# Antibody substitutions against an ArsR-type helix-turn-helix protein

This site on an HTH arsR-type domain-containing protein from Bacillales poses a problem of mixed chemistry. Basic and acidic side chains share the surface with tyrosines and aliphatic groups, so a binder must accommodate both charges while covering nonpolar patches.

Target sequence: MMGAGSIIAVSRLVSLTSNRGVAYNQYMNWDNDAIFKALNDSTRRLILDELSERNEQTLYELTVRLITKHNLSITRQAIAKHISALEDAGLVKSEKKGKYRVIIFNNEPLKNLLKGWVE

Starting antibody Fv: VH: QVQLQQSGPRLVRPSQTLSLTCAISGDSVSKSGLAWSWIRQSPSRGLEWLGRTYYRDLWFDDYAVSVKSRITVNPDTSRNQFTLQLNSVTPEDTALYYCARSEYTEDFGNTSFQYWGQGTLVTVSS VL: QSALTQPASVSGSPGQSITISCTGTSSNIGYYDYVSWYQQHPDKAPKVLLYEDDKRASGVSSRFSGSKSGNTASLTISGLQAEDQADYHCSSPTRSLIDVFGGGTKLTVL

Structure prediction before any mutation:
Amino acid sequence: MMGAGSIIAVSRLVSLTSNRGVAYNQYMNWDNDAIFKALNDSTRRLILDELSERNEQTLYELTVRLITKHNLSITRQAIAKHISALEDAGLVKSEKKGKYRVIIFNNEPLKNLLKGWVE
Amino acid sequence: QVQLQQSGPRLVRPSQTLSLTCAISGDSVSKSGLAWSWIRQSPSRGLEWLGRTYYRDLWFDDYAVSVKSRITVNPDTSRNQFTLQLNSVTPEDTALYYCARSEYTEDFGNTSFQYWGQGTLVTVSS
Amino acid sequence: QSALTQPASVSGSPGQSITISCTGTSSNIGYYDYVSWYQQHPDKAPKVLLYEDDKRASGVSSRFSGSKSGNTASLTISGLQAEDQADYHCSSPTRSLIDVFGGGTKLTVL
């Protein structure tokens, strides 16, 4: 039920739109359609599950866990493509740690998207 | 002392499979931390990395987009070598083919190609 | 079309310094710190000069140096010598786990 959250969000949106339209939708500064599109793939959802369980993994670690733990027939290149799609949607980011890069789940866009639906 | 020795036919007919072998001495094809690549060179396209195989707990392969549907790079641990198979060749596959060894890291492919085979000029024509 | 852009040719006189550029994108040179440079004389396999953007391979003269800024890497050869006349290639890994090369640069020593 979206009662109280929806009322608050509508009130803020009306206030922002009446003030120039430039800031009329702070809840839309996340690309919601891009988030849903990125989540509409079972492998990408599984990647987020793995990162939720064990964050800051390298591509190698993630690939091995997906192959061995979940019995996926998948290449490193296919996983790299999924990571790129998730990163473009803001759901993951990568950071350099010494010699190699680690992949980090960024759940902030999901928190904002689901605000009022699941709290 | 690491050496890479190439072998294979120099003439291949269009639509057939190009097969090359790279024999390794002074190293093992299954040694963790190393990657084994095929690279080709032509006047029109320059150097072009085609693909690699490497071992770390599992065998992994990576392939260039341009050849991914036609290429296989296979390790052979019993003979300590690796092979290139490129299916359905056309005259545009005519090139000087090299095998090469590099080190890899967990987040990407090769750091540098420090050892190269001698090169094999393969002509694809009728 | 090469994934990395290099000038087709450069020239210089003995004793001068020259620089060869290698421009990519944020998905290759701009993403990783693993640009490599290779020297290739006629009828020979490439030989690695630099790796990891600016590290010299064993036995390579300190006249060869590398740098990188953003999506562009550079090879500088100081104190140019006749033996430096060769083709020069750059390479980088990419986010899609393929390796890419530049189109190559022919260096002529006049």

Residues are numbered sequentially along each chain, and antibody residues are marked heavy or light. All structures and binding effects described here were predicted computationally, and none was measured in an experiment.

## Step 1: light S96D

Light S96D, in CDR-L3, was predicted to be neutral. The serine made a backbone-mediated hydrogen bond to target Gln77, whereas the aspartate only grazed target Gln77 and Ser84. That bond apparently contributed little, and the starting design was retained.

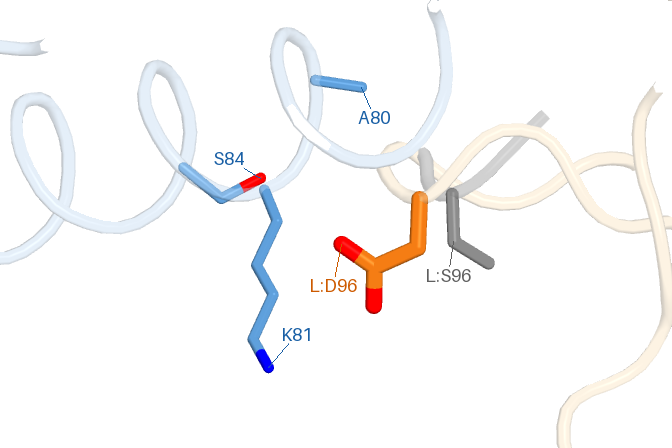
Light S96D with target Ala80, Lys81 and Ser84, showing the old side chain in gray, the new one in orange and target residues in blue. Only one of the repeated predictions is pictured each time, with dashes for its possible hydrogen bonds; the text goes by what most predictions agree on, which may be fewer bonds.

## Step 2: light S96Q

Light S96Q left predicted affinity about the same and was set aside. Glutamine preserved the backbone hydrogen bond to target Gln77. Elsewhere, target Arg76 lost both a salt bridge with heavy Asp62 and an unfavorable approach to heavy Arg52, changes that may have offset each other.

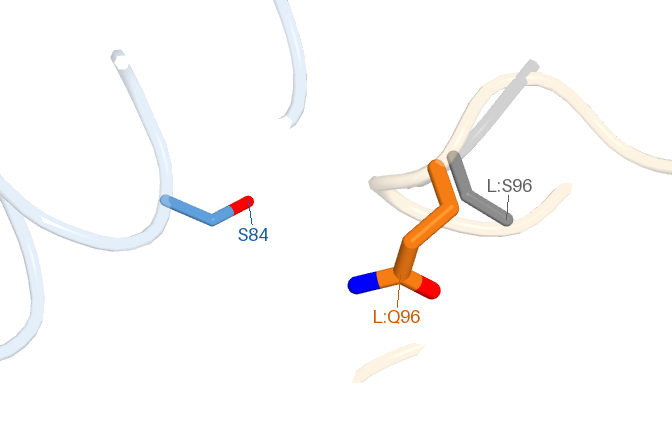
Light S96Q beside target Ser84.

## Step 3: light I98N

Light I98N was also predicted to be neutral and was not kept. Isoleucine and asparagine each made only marginal contact with target Gln77, suggesting that this CDR-L3 position was too peripheral for its polarity to matter.

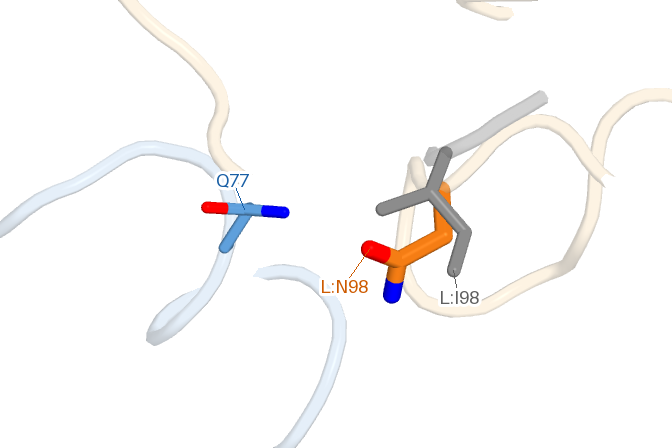
Light I98N with target Gln77.

## Step 4: heavy Y104E

Predicted affinity rose with heavy Y104E, in CDR-H3. The tyrosine had scarcely reached target Arg76, but glutamate formed a salt bridge with it. In the starting design, that arginine already paired with heavy Asp62 yet lay near the positive heavy Arg52, so a second carboxylate plausibly improved the local charge balance. This became the best design so far.

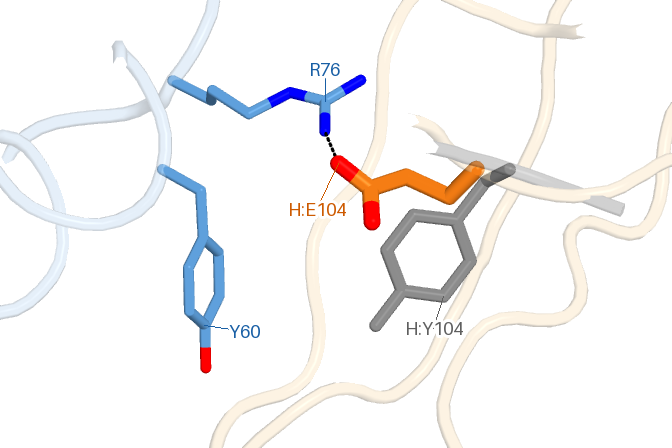
Heavy Y104E with target Tyr60 and Arg76.

## Step 5: heavy D57S

Heavy D57S, added to the heavy Y104E design, made no appreciable difference to predicted affinity. Both aspartate and serine hydrogen-bonded to target Tyr60, so this CDR-H2 contact did not seem to require a charge. Heavy Glu106 gained a backbone hydrogen bond to target Arg76, while heavy Lys68 came near the like-charged target Lys81. The aspartate stayed.

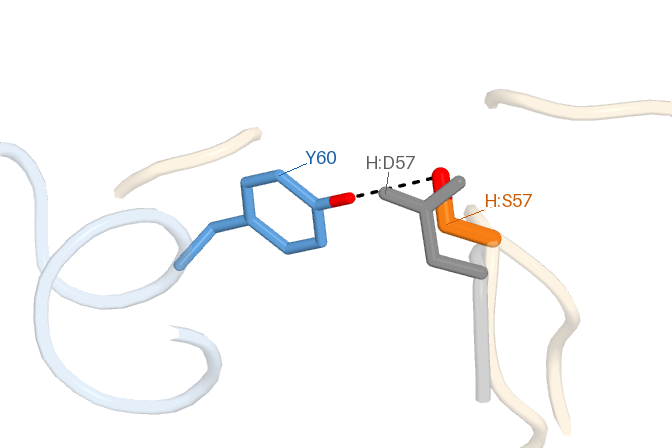
Heavy D57S beside target Tyr60.

## Step 6: heavy D107E

Heavy D107E gave a poorer predicted binder and was dropped. Both residues packed against target Tyr100 and Arg101, but glutamate exchanged a hydrogen bond to the backbone of that arginine for a salt bridge. Nearby in CDR-H3, heavy Thr105 lost its packing against target Tyr100.

The extra methylene may have disturbed the loop's fit. Neither the new salt bridge nor the relief of a like-charge approach between heavy Glu106 and target Glu61 was enough to compensate.

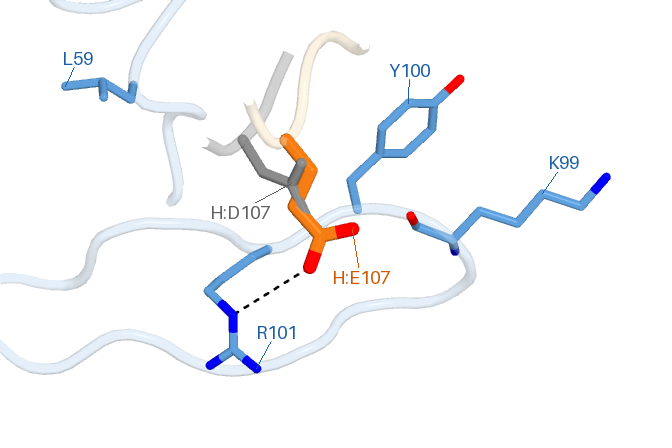
Heavy D107E with target Leu59, Lys99, Tyr100 and Arg101.

## Step 7: light D33E

Predicted affinity fell sharply with light D33E, in CDR-L1, and the aspartate was retained. It had formed a salt bridge with target Lys96, whereas the glutamate variant could not be placed reliably on the target. Because charge was conserved, side-chain length may have been the problem, but there were no dependable new contacts to confirm this.

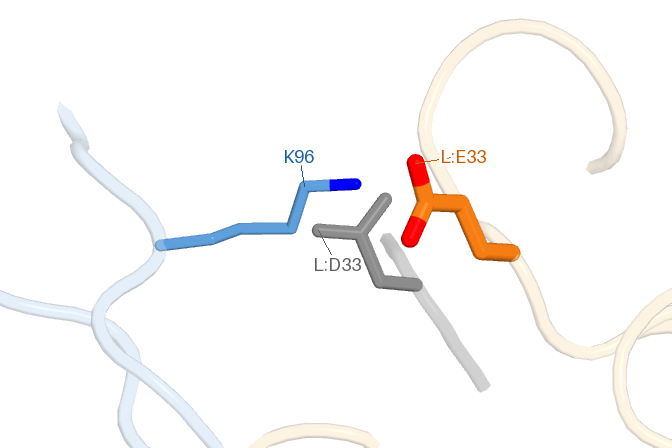
Light D33E with target Lys96.

## Step 8: light R95E

Light R95E, in CDR-L3, was predicted to be deleterious. Arginine had formed salt bridges with target Glu87 and Asp88, while resting against target Ser84 and hydrogen-bonding to its backbone. Glutamate lost these contacts and put a negative charge near target Glu87, which also lost its hydrogen bond with light Tyr31. This acidic patch appeared to favor a positive partner, and the substitution was discarded.

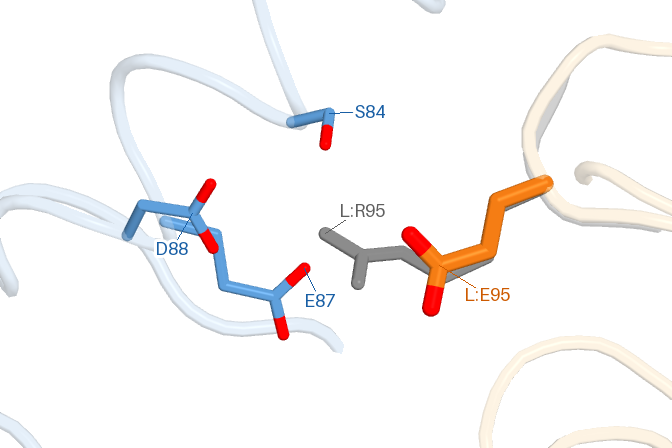
Light R95E with target Ser84, Glu87 and Asp88.

## Step 9: light Y31D

Light Y31D produced a much poorer predicted binder and was not carried forward. The CDR-L1 tyrosine had hydrogen-bonded to target Glu87 and Ser94, and engaged target Arg101 through packing and a backbone hydrogen bond. The variant yielded no trustworthy model of the complex. A short carboxylate probably could not replace the ring's surface or the hydroxyl's reach.

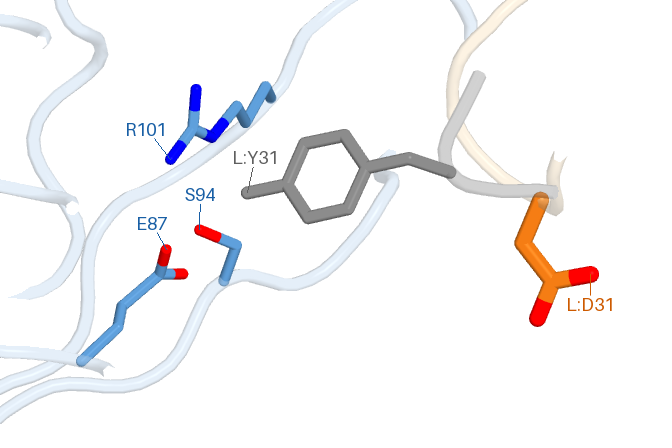
Light Y31D with target Glu87, Ser94 and Arg101.

## Step 10: light R95I

With light R95I, predicted affinity decreased, so arginine again stayed. Isoleucine made a backbone hydrogen bond to target Arg101 but gave up the contacts with target Ser84, Glu87 and Asp88. Several heavy-chain contacts also shifted, including heavy Phe60 moving from target Thr63 to Tyr60. Since an uncharged replacement also did worse, repulsion alone was unlikely to explain this position's sensitivity.

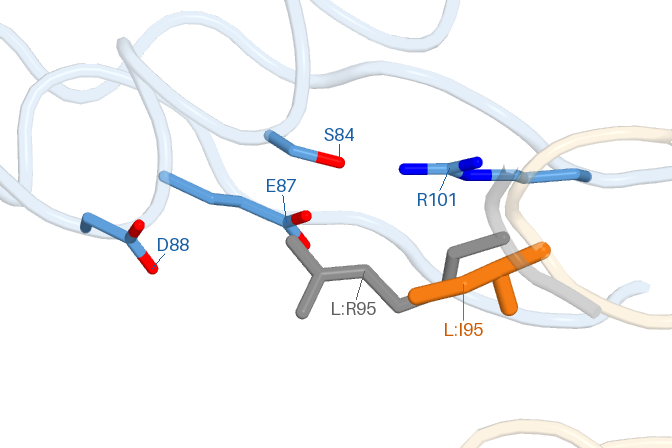
Light R95I with target Ser84, Glu87, Asp88 and Arg101.

## Step 11: light S96D

Light S96D, now made alongside heavy Y104E, increased predicted affinity. As before, the backbone hydrogen bond to target Gln77 gave way to glancing contacts with target Gln77 and Ser84. This time, heavy Phe108 gained packing against target Tyr60 and Thr63, and heavy Asp62 against target Arg76, while light Arg95 lost its bond to the backbone of target Ser84.

The aspartate's own contacts did not explain the gain, which may have come from a resettling of the wider interface. A substitution that had been neutral in the starting background thus joined the best design so far.

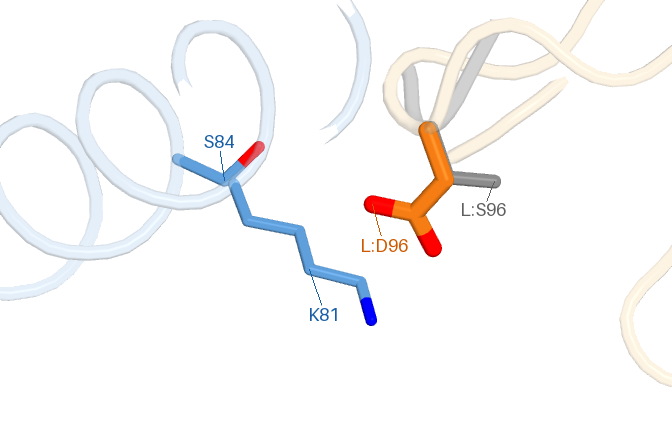
Light S96D with target Lys81 and Ser84.

## Step 12: light R95N

Predicted affinity was far lower with light R95N, which was rejected. Arginine's contacts with target Ser84 and its salt bridges to target Glu87 and Asp88 disappeared, leaving asparagine just brushing target Ala80. All three replacements lost those bridges, the likeliest common cause of their decline. The contacts did not show why this drop was larger, and the background design also differed.

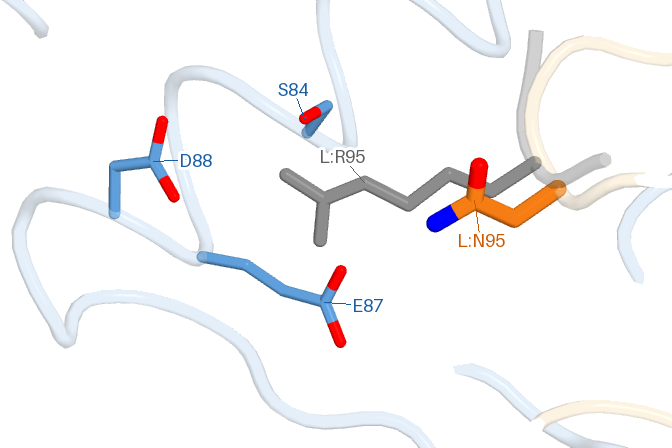
Light R95N with target Ser84, Glu87 and Asp88.

## Step 13: heavy Y54F

Heavy Y54F, in CDR-H2, was predicted to be beneficial and was carried forward. Removing the hydroxyl eliminated a hydrogen bond to target Arg76, but the ring still lay against that residue. The like-charge approach between heavy Glu106 and target Glu61 also disappeared. Ring packing may have been the useful interaction, with the hydroxyl's bond failing to repay the cost of shedding water.

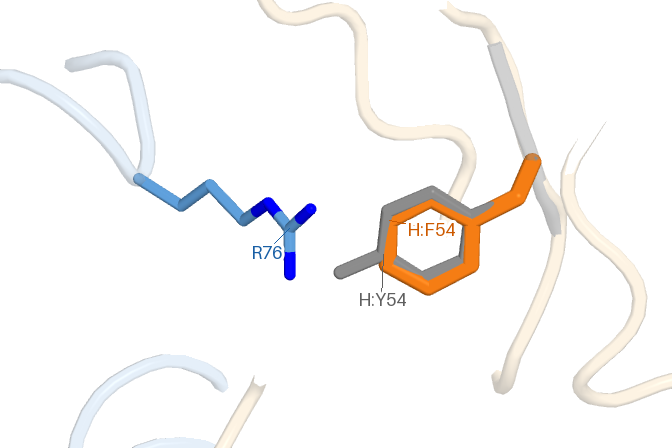
Heavy Y54F beside target Arg76.

## Step 14: heavy R56Y

Heavy R56Y left predicted affinity essentially unchanged, and the best design so far stood. Arginine and tyrosine both packed against target Tyr60, suggesting that contact surface mattered more than charge at this CDR-H2 position.

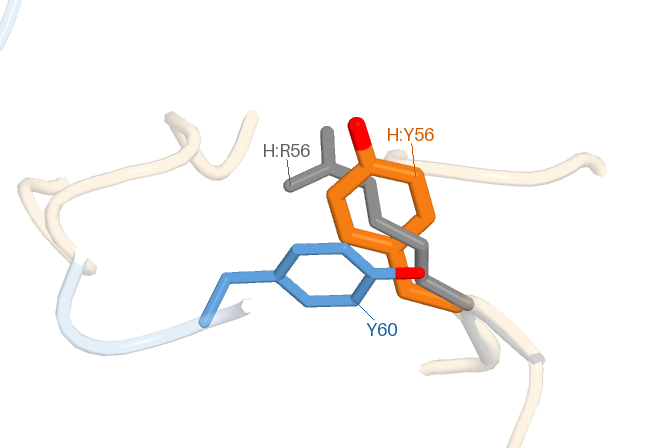
Heavy R56Y beside target Tyr60.

## The resulting design

The best design overall combined heavy Y54F/Y104E with light S96D. It was a far better predicted binder than the start, and its interface was modelled with confidence.

Final sequence: VH: QVQLQQSGPRLVRPSQTLSLTCAISGDSVSKSGLAWSWIRQSPSRGLEWLGRTFYRDLWFDDYAVSVKSRITVNPDTSRNQFTLQLNSVTPEDTALYYCARSEETEDFGNTSFQYWGQGTLVTVSS VL: QSALTQPASVSGSPGQSITISCTGTSSNIGYYDYVSWYQQHPDKAPKVLLYEDDKRASGVSSRFSGSKSGNTASLTISGLQAEDQADYHCSSPTRDLIDVFGGGTKLTVL

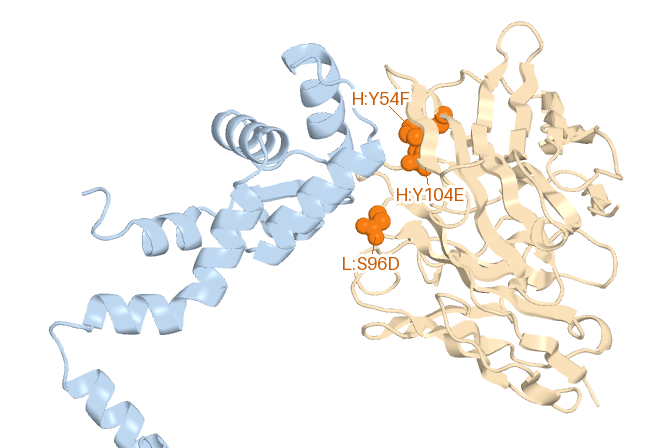
The whole final complex, with the target in pale blue, the binder in pale orange and the side chains that differ from the start as orange spheres.

## What this target wants from a binder

Around target Arg76, the predictions favored carboxylates and aromatic rings: heavy Asp62 and Glu104 supplied salt bridges, and heavy Phe54, Phe60 and Phe108 supplied packing, joined by light Leu97. Of these, only heavy positions 54 and 104 were varied.

The models also favored a long cation at light 95 for target Glu87 and Asp88, and tyrosine at light 31 for target Ser94 and Arg101. Aspartate was preferred at light 33 for target Lys96, and at heavy 107 for the backbone of target Arg101. At light 96, aspartate helped only once heavy Glu104 was present.

Heavy 56, heavy 57 and light 98 each tolerated the one alternative tried. The predictions argued against lengthening the aspartates at light 33 and heavy 107, exchanging light Tyr31 for a small acid, or replacing light Arg95 with a neutral or acidic residue.